Client: My target is a DUF6894 domain-containing protein from an unclassified Sphingomonas. The site mixes greasy side chains with acidic ones, so how does a helical binder cover the former while accommodating the latter?

Target: MLFLLILSPVQDVGGSIPHTDEMERYFLYLNEPGSRIADDEGFLAVDLNDAIRVATAGAREIMAAEILSGKLCFATSIQILNGRGATMHTAWFKDLVLVTDR

Starting minibinder, 68 residues: MEEEREEIIMRKVKVMFFYNPARRFLRYVKKRLEENPGDKEFQEYLKEAEKKEKKYKKRIEELEEKLQ

A model of the two together, with the target as the first chain:
């Protein structure tokens, strides 16, 4: 499935059926307490779900490195914007891992 | 000294958060140009992708040098 809500048409008048396999540009932000790190040039991904997958993997690598030094900051989040500056996705580090005590 | 090393490692991992997508983009552009070498739009993407990949690679190499 699909996720595909994206392809629901969306209603979307022209963007839902391109005959070219064009990718879309997304912009990643790493939001930490007191700072915001950005990639001004963005990156290409097939769709939003693909961009989320890429950013999530990177966030988990950051958390792995934090854990190796005995730390983990759950106030950090990732944010994905499209080329028009609209926020398409936000995820906090705490929501990207499962923490259990049993 | 151990804390300084840990800070450099964390800075490197945060740069990699942006470098890895840049490498992925470069690989994609190269693949499409292998399939269609005359694509002028992708020739321009190649310039952008190479510049961005080199920028982040240089930052990572500088941080790795500090870890030596």
């Amino acid at each position: 499935m699909l996720f595909l809500l994206i392809l629901s048409p969306v209603q979307d008048v022209g963007g839902s059926i391109p005959h070219t396999d064009e990718m879309e540009r997304y912009f990643l932000y790493l939001n930490e307490p007191g700072s915001r790190i950005a990639d001004d040039e963005g990156f290409l991904a097939v769709d939003l779900n693909d961009a989320i997958r890429v950013a999530t993997a990177g966030a988990r690598e950051i958390m792995a490195a934090e854990i190796l030094s005995g730390k983990l900051c759950f106030a950090t989040s990732i944010q994905i914007l499209n080329g028009r500056g609209a926020t398409m996705h936000t995820a906090w580090f705490k929501d990207l891992v499962l923490v259990t005590d049993r | 000294m151990e804390e300084e090393r840990e800070e450099i490692i964390m800075r490197k991992v945060k740069v990699m958060f942006f470098y890895n997508p840049a490498r992925r983009f470069l690989r994609y552009v190269k693949k499409r140009l292998e399939e269609n070498p005359g694509d002028k739009e992708f020739q321009e993407y190649l310039k952008e992708a190479e510049k961005k990949e080199k920028k982040y690679k240089k930052r990572i190499e500088e941080l790795e040098e500090k870890l030596q």

Consultant: Its first helix lies across the target's helix and strands, while its second offers polar contacts alongside. All structures and binding effects here are model predictions, not experimental findings.

Client: Tell me whether the binder gains or loses affinity with M10S, K14A and F25L.

Consultant: It loses predicted affinity. Ser10 gives up methionine's packing on the target's Ala65 and Glu66, and Ala14 forfeits the salt bridge to target Glu32. Leu25 still meets target Leu44. The first two losses probably matter, though neither is isolated.

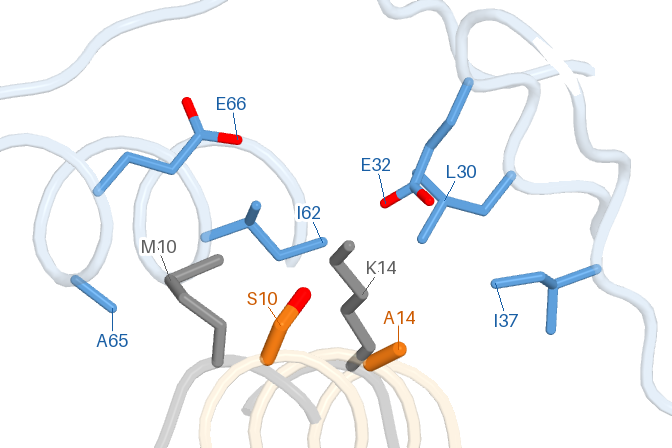
K14A and M10S near target Glu32, Ala65 and Glu66, with old side chains gray, new ones orange and target residues blue. Throughout, dashed lines are the polar contacts of just the one model drawn; a bond that most other predictions lack is treated as absent in the text.

Client: Does a variant with K14P, F18W and Y56H retain less affinity than the start?

Consultant: Yes, far less, by prediction. Pro14 loses the salt bridge and likely distorts the first helix. Phe18 rested against target Leu28, Ile37, Ala38 and Asp39, whereas tryptophan only grazes Asp39. His56 loses tyrosine's hydrogen bond to that aspartate, and the binder shifts position.

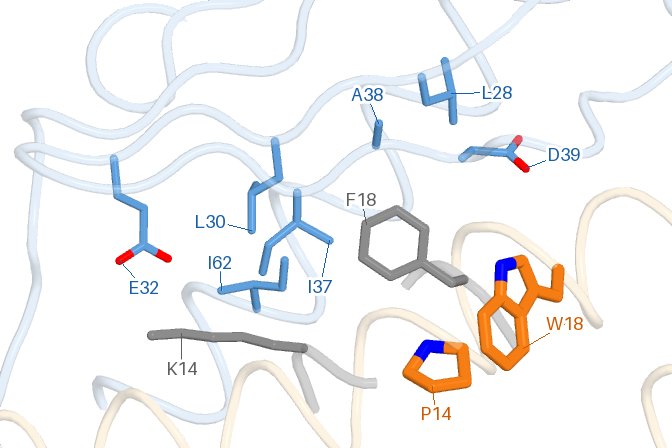
F18W and K14P near target Leu28, Glu32, Ile37 and Asp39.

Client: Would you keep F17L or drop it?

Consultant: Keep it; predicted binding improves, making this the best design so far. Phe17 touched the target's Leu28, Leu30, Ala55, Gly58, Ile62 and Ile78. Leucine keeps only Leu28, Gly58 and Ile78, so I infer that it fits this hydrophobic hollow more comfortably despite reaching less of it.

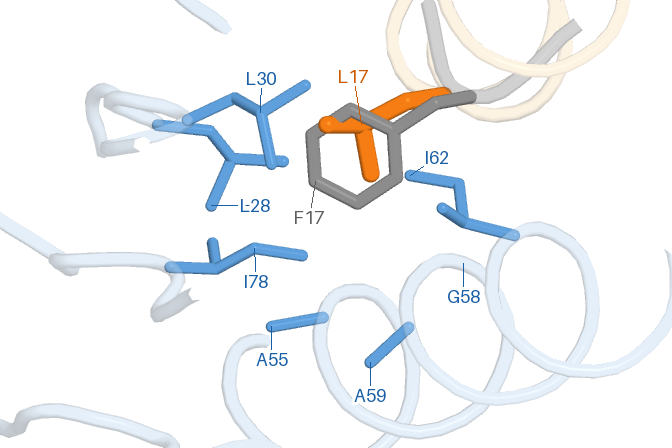
F17L near target Leu28, Gly58 and Ile78.

Client: With L17A and R32Q added, does it bind less or more avidly?

Consultant: Much less avidly, the model says. Ala17 hardly reaches the target's Leu28, Gly58 and Ile62, and Gln32 loses only a glancing contact with target Asp21. An underfilled hollow is the likelier cause.

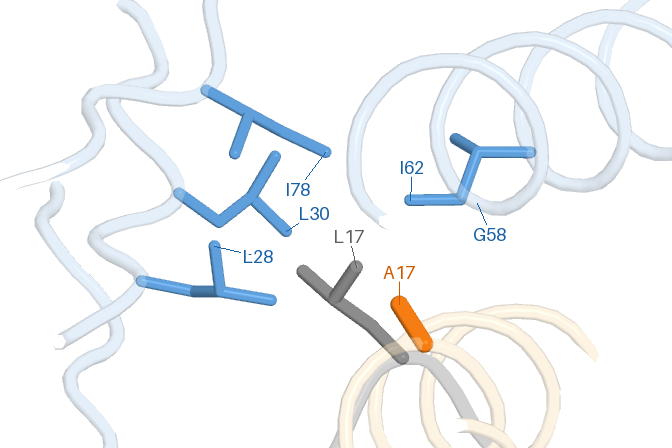
L17A near target Leu28, Gly58 and Ile78.

Client: Is the variant with F18H and E44Q stronger or weaker than the best design so far?

Consultant: Weaker, as predicted. His18 hydrogen-bonds to the backbone of target Leu28 but abandons phenylalanine's packing on target Ile37 and Ala38. Binder position 44 makes no lasting contact either way, suggesting that the new bond cannot repay the lost nonpolar cover.

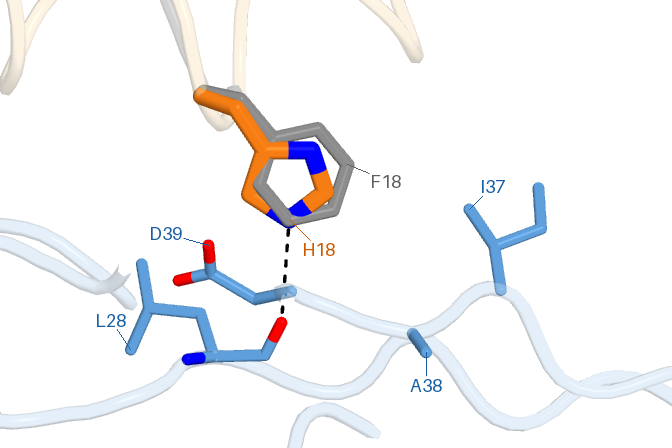
F18H near target Leu28, Ile37, Ala38 and Asp39.

Client: Does E48F gain or lose affinity?

Consultant: Neither; computed affinity is about unchanged, so Glu48 stays. The mutation trades a salt bridge with target Arg25 for packing on target Glu41. That bridge appears replaceable.

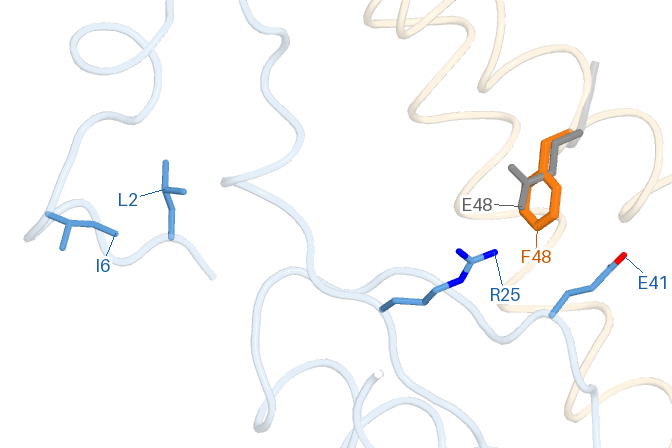
E48F near target Arg25 and Glu41.

Client: Does the variant with V13A and P21A retain less affinity?

Consultant: No, it is predicted to hold more, and becomes the best design so far. Ala13 keeps only target Ile62, releasing Glu61 and Ala65; Ala21 keeps target Phe43 but releases Val54. The binder resettles, bringing its Phe18 and Ala22 onto that phenylalanine. Smaller side chains may ease the fit, and removing proline may regularize the helix, but I cannot separate the effects.

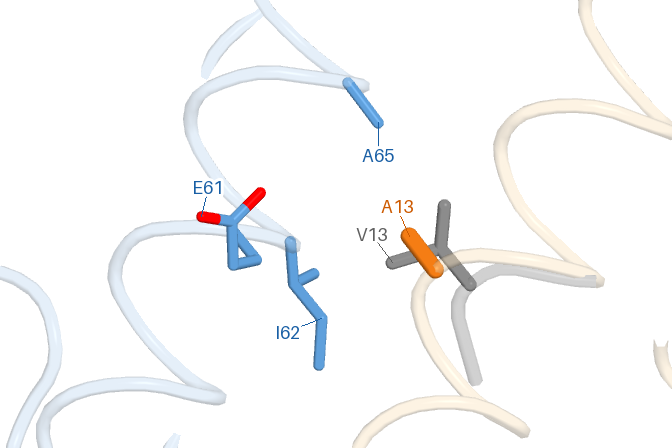
V13A near target Glu61, Ile62 and Ala65.

Client: Would you keep or drop E48P?

Consultant: Drop it; modelled binding suffers badly. The salt bridge to target Arg25 goes, as do several contacts with target Phe43. Since phenylalanine here also broke the bridge at no evident cost, proline probably harms the second helix itself.

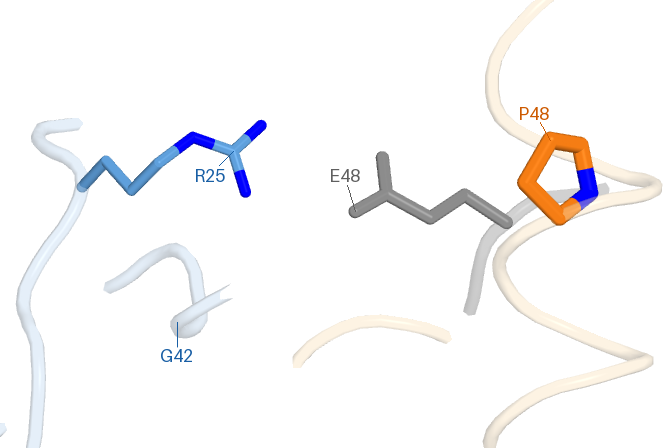
E48P near target Arg25 and Gly42.

Client: May I ask whether R24N binds less or more avidly than the best design so far?

Consultant: About equally avidly, by prediction, so it is not adopted. Asn24 replaces the salt bridge to target Asp50 with a hydrogen bond and still rests on target Val54. A positive charge seems unnecessary here.

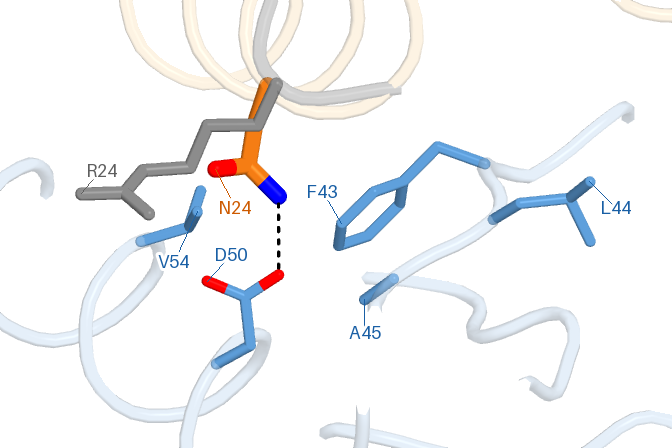
R24N near target Asp50 and Val54.

Client: Do F25K and Y45L make a stronger or weaker binder?

Consultant: A much weaker one in the model. The binder's Phe25 covered target Phe43 and Leu44; lysine keeps only Leu44 and brings its charge near target Arg25. Leu45 loses tyrosine's contact with that same leucine, and the binder moves. Repulsion and lost packing could both contribute.

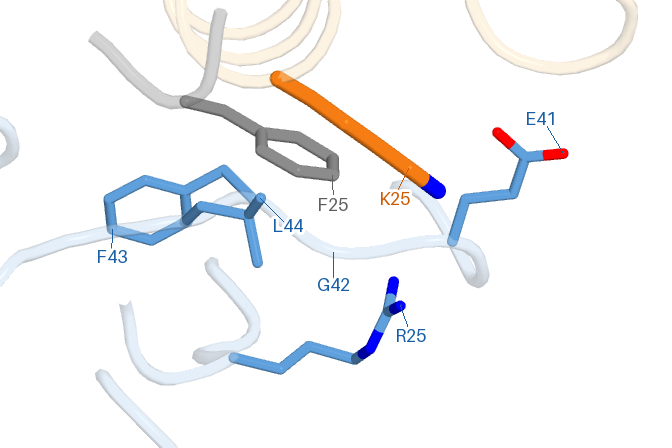
F25K near target Arg25, Phe43 and Leu44.

Client: Tell me whether A21F, K52R and Y56N together gain or lose affinity.

Consultant: They lose a great deal of predicted affinity. Phe21 reaches more of the target, including Leu28, Val54 and Ala55, but may crowd it. Arg52 loses lysine's salt bridge to target Asp39 and approaches the like charge of target Arg25. Asn56 gives up tyrosine's hold on target Asp39 and Phe43. Any of these could be responsible.

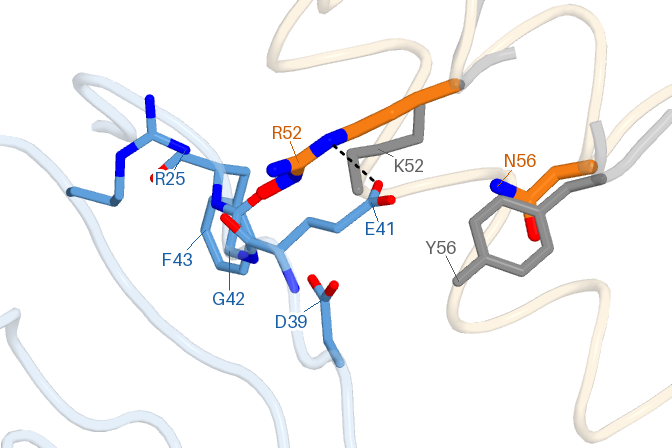
K52R and Y56N near target Arg25, Asp39 and Phe43.

Client: Does the variant with I9W and M10F retain less affinity?

Consultant: Yes, it is expected to retain far less. Trp9 merely brushes target Ala65, as isoleucine did, while Phe10 trades that alanine for target Ile62 and keeps Glu66. These modest changes do not explain the drop, though rigid rings may sit poorly against the target's helix.

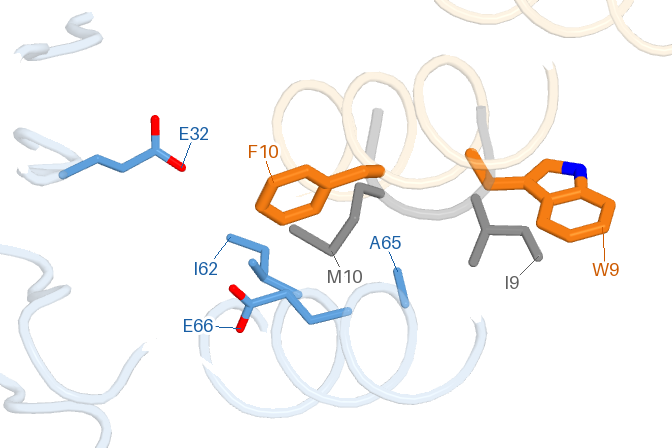
M10F and I9W near target Ile62, Ala65 and Glu66.

Client: Would you keep or drop N20L, R24D and F25M together?

Consultant: Keep them; computed binding improves, giving a new best design so far. Leu20 packs on target Ala57, where asparagine had no stable contact, and Met25 preserves the packing on target Phe43 and Leu44. Asp24 puts a like charge beside target Asp50, but the binder's Arg27 takes over the salt bridge. The added packing may outweigh that repulsion, though no single mutation can be credited.

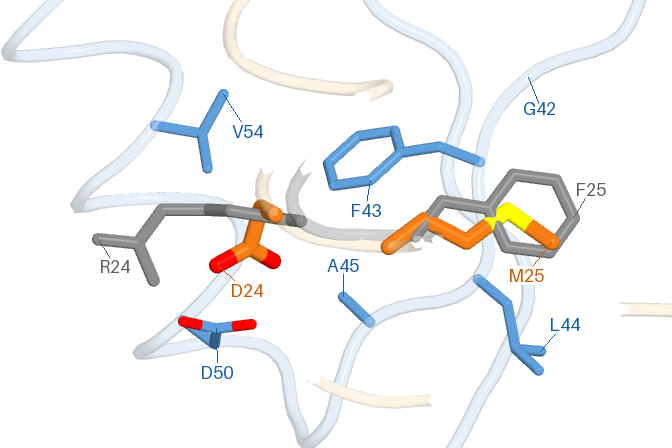
R24D and F25M near target Phe43, Leu44, Asp50 and Val54.

Client: With E6N and M16V, does it bind less or more avidly?

Consultant: About equally avidly, as modelled, so neither is carried forward. Asn6 rests on target Ser69 and Val16 on target Glu61, just as their predecessors did.

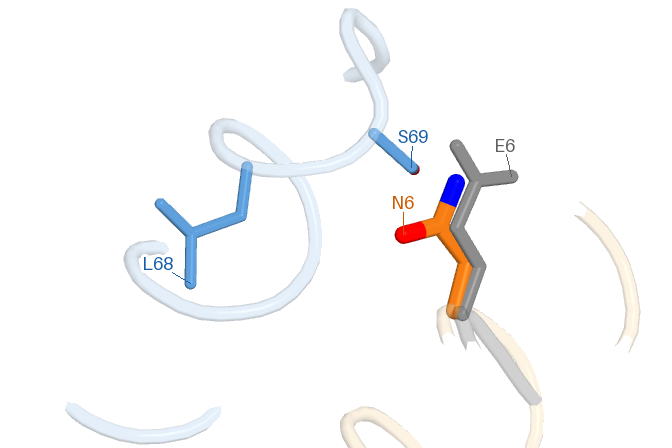
E6N, from the variant with M16V, near target Leu68 and Ser69.

Client: Is E6N alone stronger or weaker?

Consultant: Neither; it is predicted to be on par with the best design so far, and Glu6 stays. The contact with target Ser69 persists and apparently needs no charge. This also suggests that M16V has little effect.

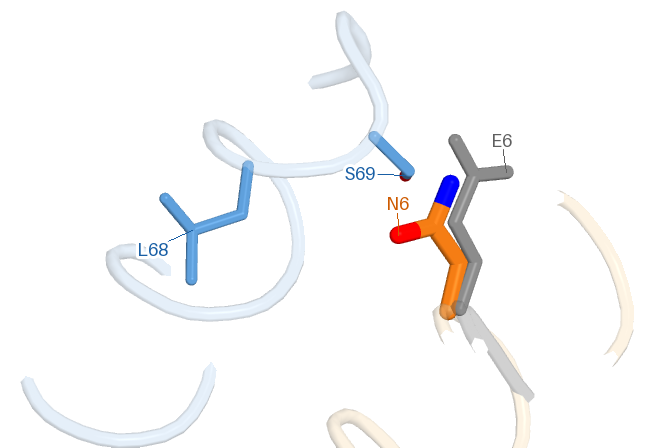
E6N alone near target Leu68 and Ser69.

Client: Does the variant with K14R and K52Q gain or lose affinity?

Consultant: Neither; predicted affinity holds about steady, so both lysines remain. Arg14 preserves the salt bridge to target Glu32 and the packing on Leu30. Gln52 gives up the bridge to target Asp39 and a hydrogen bond to the Gly42 backbone, resting on Glu41 instead. Those links seem dispensable in this combination.

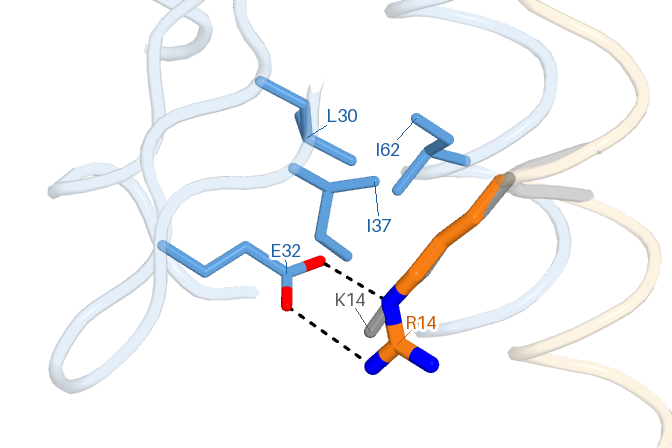
K14R near target Leu30 and Glu32.

Client: Which design comes out best overall?

Consultant: The one carrying V13A, F17L, N20L, P21A, R24D and F25M. It is predicted to bind far better than the start, with a confidently modelled interface.

Final sequence: MEEEREEIIMRKAKVMLFYLAARDMLRYVKKRLEENPGDKEFQEYLKEAEKKEKKYKKRIEELEEKLQ

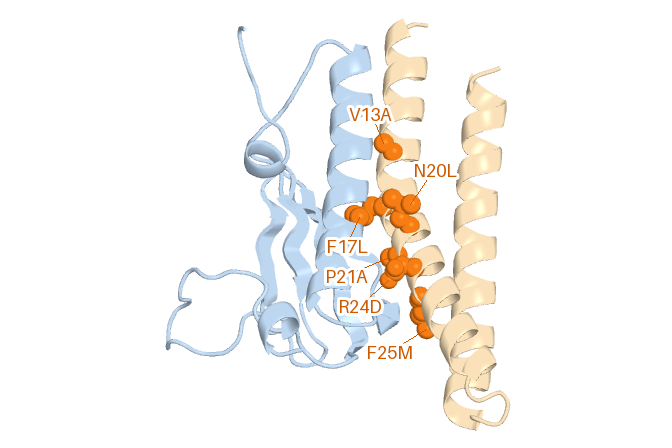
The final complex, with the target pale blue, the binder pale orange and side chains that differ from the start as orange spheres.

Client: So what does this target want from a binder?

Consultant: The predictions favor a well-fitted nonpolar face on the first helix. At its center is Leu17, in the hollow formed by target Leu28, Gly58 and Ile78, with Phe18 covering target Ile37 and Ala38. Around them, the favored set is alanine at binder positions 13 and 21, leucine at 20 and methionine at 10 and 25, though the evidence comes from combined mutations.

Among the polar contacts, the predictions favor lysine or arginine at 14 for target Glu32, and tyrosine at 56 for target Asp39. Binder positions 6, 24, 48 and 52 appear more forgiving. They argue against helical prolines and, more tentatively, an underfilled hollow, bulky rings at 9, 10 or 21, and positive charge near target Arg25. Fit seems to count for more than the number of residues touched.